# Mutating a minibinder against nitric oxide dioxygenase

The target is nitric oxide dioxygenase from Bacteroidota: MPITFISGGVGVTPLISMLQSLSFDKPSQPLTWVHPCRNQTVHAFKEDVKSMAENNPDLSQHIFYDALTEKDEKDGVLQGPLDLNKIEAFPKESQYYICGPAGFIAQQHKELIAKGVPGDAISFEEFGPQLLNLN

The starting binder: QLSDNEILRIIFKYLMKRTRDTIKELFEEIEEDDDDDDDERYFELEYELYYENVKDFKRLKRILQ

Every structure and outcome here is a computed prediction, with nothing measured in the lab.

## Round 1: p.Asn5Asp + p.Lys13Ala + p.Tyr50Glu

In the binder's first helix, Asn5 meets target Gln95 and Lys13 grazes target Glu125. In its second, Tyr50 lies against target Ile16, Ser17, Gln20 and Phe45. If only improvements make the cut, does this trio qualify?

No, predicted binding falls sharply. Of those partners, Glu50 keeps only Phe45, while the other two positions change little. Replacing a well-nestled ring with a charge is the likeliest cause.

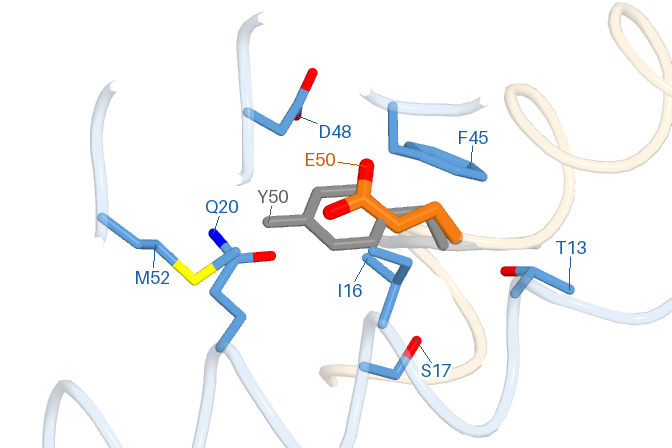
p.Tyr50Glu near target Ile16, Ser17, Gln20 and Phe45, with the old side chain gray, the new one orange and target residues blue. In every panel, a dashed line is a polar contact in that particular model; the text follows the consensus of the predictions, so the two can differ.

## Round 2: p.Tyr42Leu + p.Leu49Ile + p.Lys61Arg

Along the binder's second helix, Tyr42 brushes target Val10, Leu49 brushes target Thr13 and Ser17, and Lys61 forms a salt bridge with target Asp25. In what direction, if any, would binding move?

The prediction stays put, and so does the running best. Leu42 loses touch and Ile49 settles against target Thr13. Arg61 preserves the bridge, so either positive side chain seems to serve.

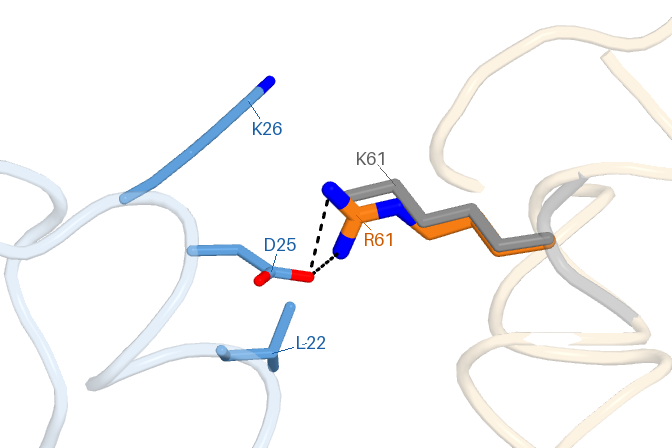
p.Lys61Arg beside target Asp25 and Lys26.

## Round 3: p.Leu8Phe + p.Phe12Lys + p.Ile23Glu

These first-helix binder residues are all hydrophobic. Leu8 touches target Leu22, Phe12 nestles among target Leu15, Met18, Tyr97 and Phe124, and Ile23 meets target Phe127 and Leu132. Are the mutations harmful or helpful?

Very harmful, by prediction, and the binder cannot be placed reliably. Pushing charges into oily surroundings is probably costly, especially at position 12.

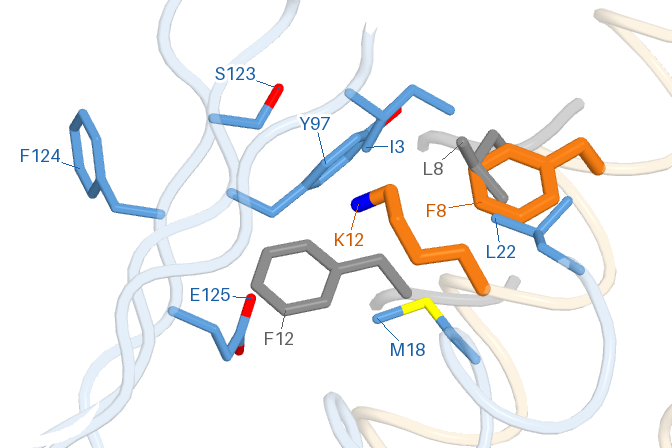
p.Phe12Lys and p.Leu8Phe near target Met18, Leu22 and Tyr97.

## Round 4: p.Asp4Tyr + p.Asn5Ala + p.Glu46Tyr

Near the binder's N-terminus, Asp4 bridges to target Lys26 and Asn5 touches target Gln95. Its second-helix Glu46 rests on target Phe45. Which way does binding go?

Downward, in the model. Tyr4 turns to target Met1 and Gln29, Ala5 keeps only faint contact, and Tyr46 adds target Val10 and Ala44. The new packing may not repay the lost salt bridge.

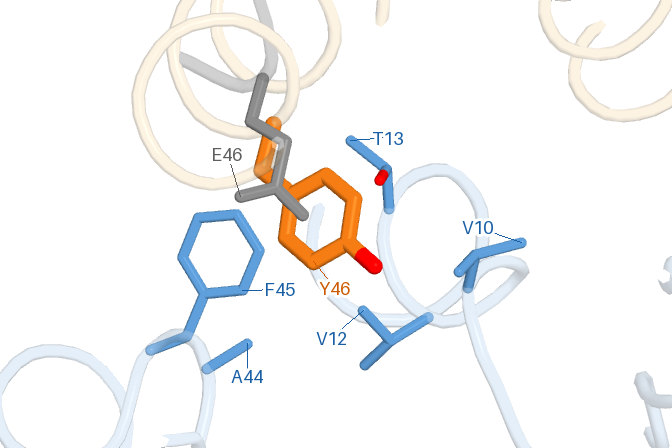
p.Glu46Tyr near target Val10, Ala44 and Phe45.

## Round 5: p.Phe12Leu + p.Leu15Gly + p.Glu46Leu

Binder Phe12 fills its hydrophobic site, nearby Leu15 touches target Met18, and Glu46 meets target Phe45. Gain, loss or no change?

A large predicted loss. Leu12 no longer reaches target Tyr97 or Phe124, and Gly15 gives up Met18, although Leu46 adds target Thr13. The site probably needs more bulk, and glycine may also loosen the helix.

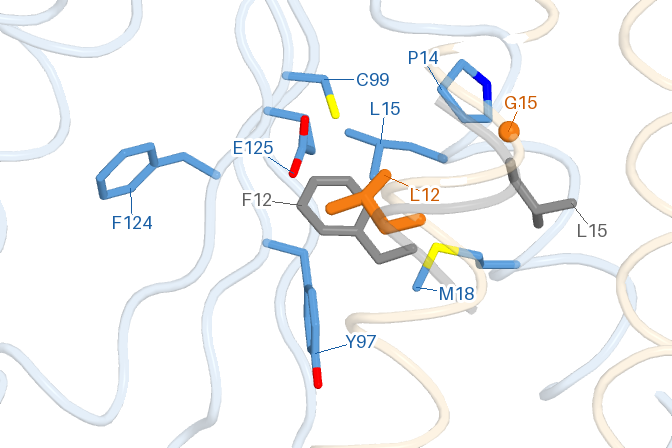
p.Phe12Leu and p.Leu15Gly near target Pro14, Met18 and Tyr97.

## Round 6: p.Tyr47Arg + p.Val54Ile

On the binder's second helix, Tyr47 touches target Phe45 and hydrogen-bonds to target Asp48, while Val54 sits against target Ser17. Does this pair earn a place by improving binding?

It does: predicted binding rises, and this becomes the running best. Arg47 keeps Phe45 and forms a salt bridge with Asp48, while the longer Ile54 also reaches target Gln20. Charge pairing and fuller packing could both contribute.

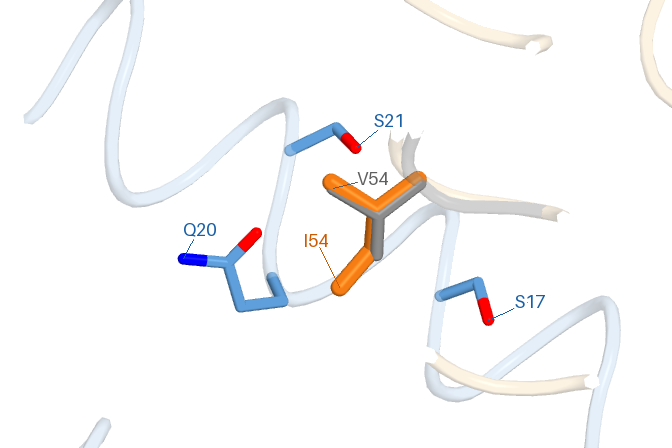
p.Val54Ile beside target Ser17, Gln20 and Ser21.

## Round 7: p.Arg9Tyr + p.Lys13Glu + p.Leu15Lys

In the binder's first helix, Arg9 lies against target Tyr97 and hydrogen-bonds to target Gln95 and the Asp120 backbone. Binder Lys13 skims target Glu125, and Leu15 skims target Pro14 and Met18. Where, if anywhere, does binding move?

Steeply downward in the prediction, with no dependable binding arrangement. Plausible causes include losing arginine's hydrogen bonds, setting an acid near Glu125, and putting a charge beside Met18.

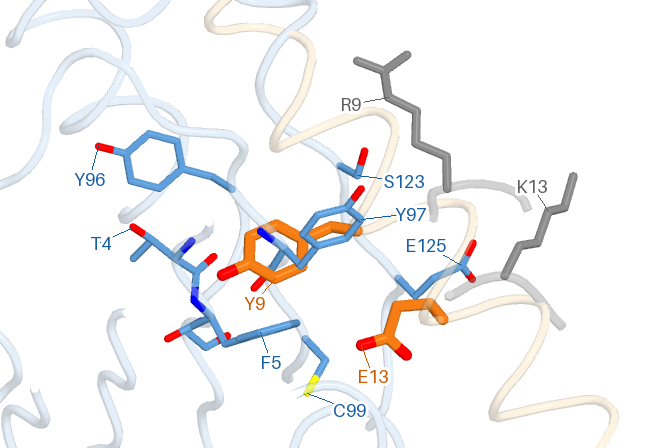
p.Arg9Tyr and p.Lys13Glu near target Tyr97 and Glu125, with the variant laid onto the earlier pose.

## Round 8: p.Glu31Gln + p.Asn53Ser + p.Phe57Leu

Binder Glu31, in the first helix, has no lasting target contact. In the second, Asn53 touches target Ser17 and Phe57 covers target Met18, Ser21 and Leu22. Do these changes help or harm?

They are expected to harm binding badly. Gln31 remains uninvolved, Ser53 makes only glancing contact, and Leu57 loses Leu22. The smaller side chains probably leave this target helix poorly covered.

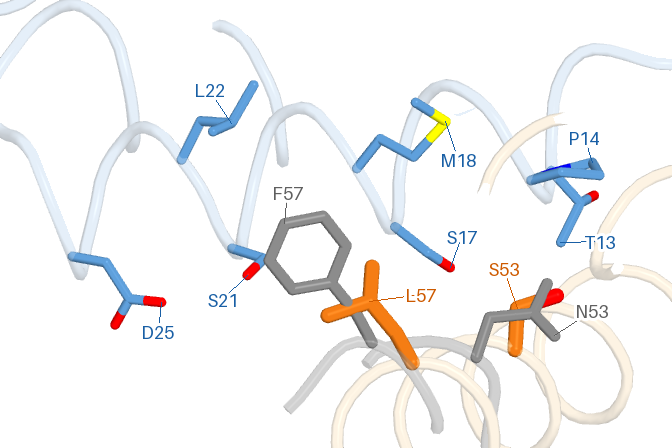
p.Phe57Leu and p.Asn53Ser along target Ser17, Met18, Ser21 and Leu22.

## Round 9: p.Glu46Leu + p.Asn53Asp + p.Ile54Val

In the running best, binder Glu46 touches target Phe45 and hydrogen-bonds to target Thr13. Binder Asn53 and Ile54 both meet target Ser17, with Ile54 extending to Gln20. Which direction does binding take?

Down, as modelled. Leu46 keeps its neighbors but cannot make that hydrogen bond, Asp53 loosens against Ser17, and Val54 loses Gln20. Several small losses may add up.

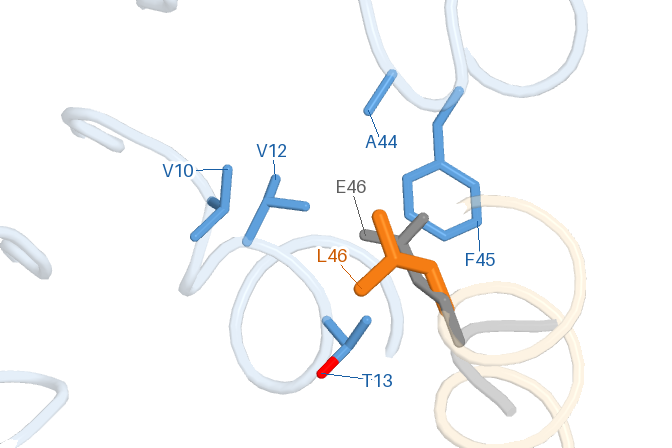
p.Glu46Leu near target Thr13 and Phe45.

## Round 10: p.Met16Ser + p.Asp38Tyr

The binder's first-helix Met16 reaches target Pro14, Cys99, Glu125 and Phe127, while its second-helix Asp38 has no regular partner. Is this a gain, a loss or neither?

A large computed loss. The binder shifts, neither new residue holds a contact, and binder Arg20 loses its hydrogen bond to the target's Glu126 backbone. The shift may explain the drop, but neither mutation can be singled out.

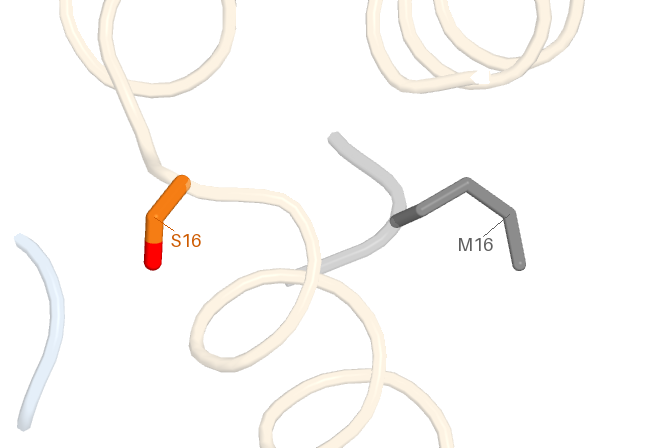
p.Met16Ser, with the old binder laid onto the new pose and no target residue close enough to draw.

## Round 11: p.Arg20Lys + p.Leu49Ile

The binder's first-helix Arg20 bridges to target Glu125, hydrogen-bonds to the Glu126 backbone and leans on Phe127. Binder Leu49 grazes target Thr13 and Ser17. Does this pair qualify as an improvement?

No, predicted binding is flat and the running best stands. Lys20 retains those interactions and adds target Leu131, while Ile49 again meets Thr13. Lysine seems an adequate substitute here.

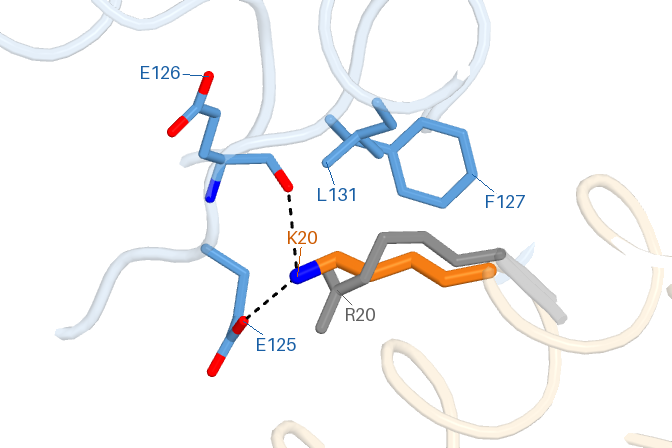
p.Arg20Lys near target Glu125, Glu126, Phe127 and Leu131.

## Round 12: p.Asp4Glu + p.Met16Ser + p.Asp39Glu

Binder Asp4 pairs with target Lys26, Met16 spans target Pro14, Cys99, Glu125 and Phe127, and second-helix Asp39 lacks a steady partner. In what direction would these push binding, if at all?

Upward, by prediction, giving a new running best. Glu4 keeps the salt bridge, Ser16 retains Glu125 and Phe127, and Glu39 reaches target Leu134. Binder Phe12 now also touches Cys99, perhaps compensating for the methionine. Since p.Met16Ser also featured in round 10's loss, its effect seems to depend on the accompanying mutations.

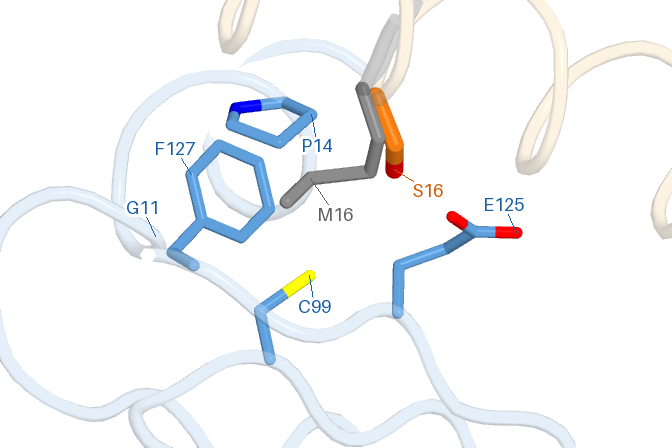
p.Met16Ser near target Pro14, Cys99, Glu125 and Phe127.

## Round 13: p.Ile30Arg + p.Tyr42Arg + p.Arg47Leu

The binder's first-helix Ile30 brushes target Leu132, its Tyr42 now lies against target Val10 and Leu134, and its Arg47 engages target Phe45 and Asp48. Harmful or helpful?

Strongly harmful, the model says. All three replacements make only slight contact, and the Asp48 salt bridge disappears. Charge is probably misplaced, added beside hydrophobic residues and removed beside an acid.

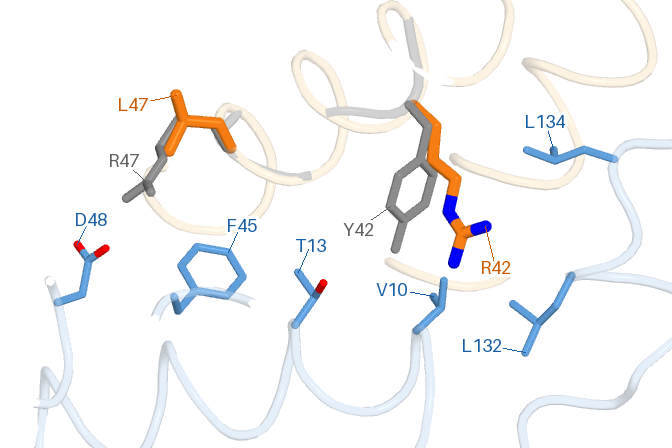
p.Tyr42Arg and p.Arg47Leu near target Val10, Phe45, Asp48 and Leu134.

## Round 14: p.Arg20Lys + p.Asp38Tyr

Binder Arg20 still holds target Glu125, Glu126 and Phe127, and binder Asp38 now touches target Leu132. Which way does binding shift?

Nowhere much in the prediction, so the running best stays. Both replacements keep the same partners. Tyrosine thus looks tolerable at position 38 in this design, and the contacts leave its part in round 10 unexplained.

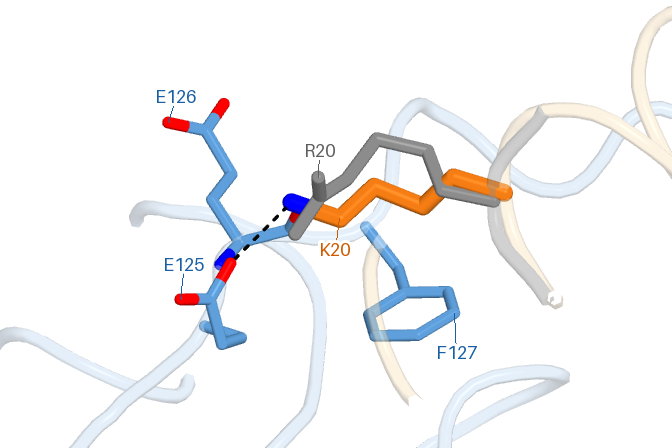
p.Arg20Lys beside target Glu125, Glu126 and Phe127.

## Round 15: p.Thr19Ala + p.Arg20Lys

Binder Thr19 fits against target Pro14 and Phe127, next to binder Arg20 and its bridge to target Glu125. Gain, loss or no change?

A heavy predicted loss, with no trustworthy placement of the binder. Because p.Arg20Lys appeared in two neutral variants, suspicion falls on p.Thr19Ala. Alanine may be too small to fill the space by Pro14 and Phe127.

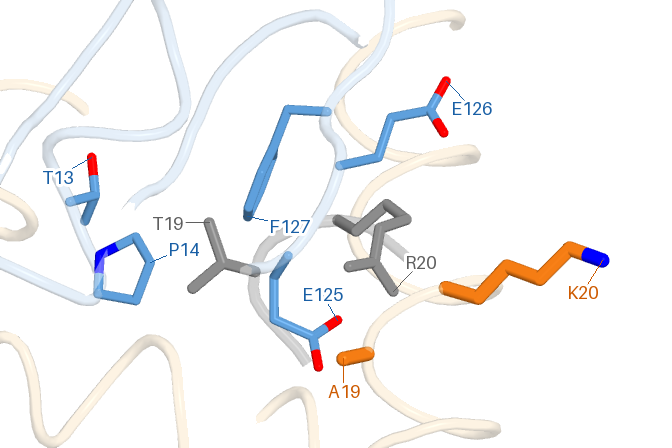
p.Arg20Lys and p.Thr19Ala near target Pro14, Glu125 and Phe127, with the variant laid onto the earlier pose.

## Round 16: p.Ile23Gln + p.Tyr42Leu + p.Glu46Gln

Binder Ile23 and Tyr42 both touch target Val10, Tyr42 also meets target Leu134, and binder Glu46 rests on target Phe45. Would this set pass if only gains count?

No, computed binding is about level, and the running best is unchanged. Gln23 and Leu42 make lighter contact and Gln46 keeps Phe45, while binder Thr19 and Asn53 pick up target Thr13 and Ser17, respectively. These mutated positions appear to accept uncharged substitutes like these.

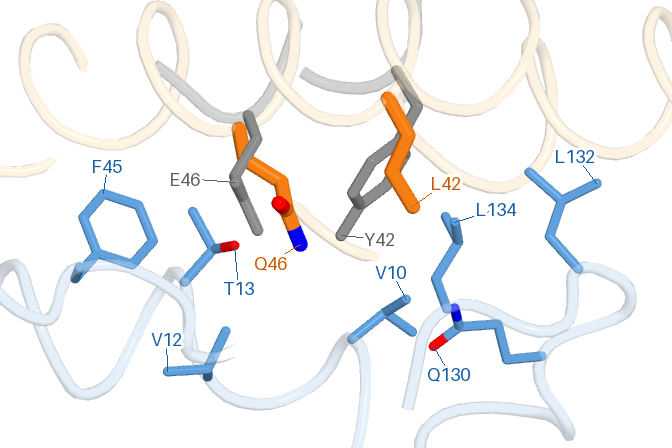
p.Glu46Gln and p.Tyr42Leu near target Val10, Phe45 and Leu134.

## Round 17: p.Phe27Lys + p.Phe43Asp + p.Tyr50Leu

The binder's first-helix Phe27 touches target Leu131 and its second-helix Phe43 skims target Leu134. Binder Tyr50 covers target Ile16, Ser17, Gln20 and Phe45, with a backbone hydrogen bond to Ser17. Which way, if any, would binding move?

Downward, according to the prediction. Lys27 instead hydrogen-bonds to the target's Gln130 backbone, Asp43 loses contact, and Leu50 gives up Gln20 and the Ser17 hydrogen bond. As in round 1, tyrosine's reach seems hard to replace, though the lost phenylalanines may also matter.

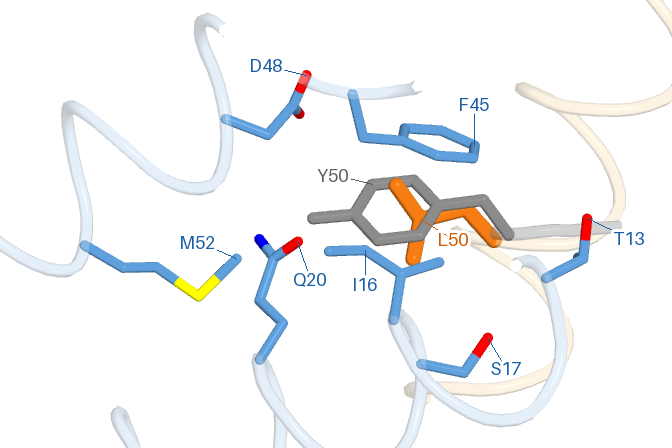
p.Tyr50Leu near target Ile16, Ser17, Gln20 and Phe45.

## The overall best design

The round 12 design carries p.Asp4Glu + p.Met16Ser + p.Asp39Glu + p.Tyr47Arg + p.Val54Ile. It is predicted to bind far better than the start, with a confidently modelled interface.

Its sequence: QLSENEILRIIFKYLSKRTRDTIKELFEEIEEDDDDDDEERYFELERELYYENIKDFKRLKRILQ

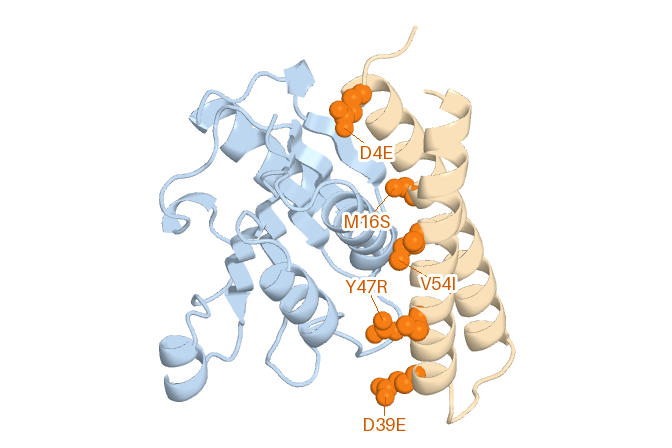
The final complex, with the target pale blue, the binder pale orange and side chains that differ from the start as orange spheres.

## What this target wants

Mutations always came in groups, so individual roles are inferred. The predictions favor aromatic rings at binder positions 12, 50 and 57: phenylalanine among target Met18, Tyr97 and Phe124, tyrosine over target Ile16, Gln20 and Phe45, and phenylalanine by target Leu22. They also favor binder Thr19 against target Pro14 and Phe127, and Ile54 reaching target Gln20.

Around that packing, they favor complementary charges: an acid at binder position 4 for target Lys26, arginine at 47 for target Asp48, and arginine or lysine at 20 and 61 for target Glu125 and Asp25. Binder Arg9 looks worth keeping for its hydrogen bonds.

The changes to avoid, on these predictions, are shrinking the three rings or Thr19, breaking the salt bridges, and putting new charges against the target's hydrophobic patches.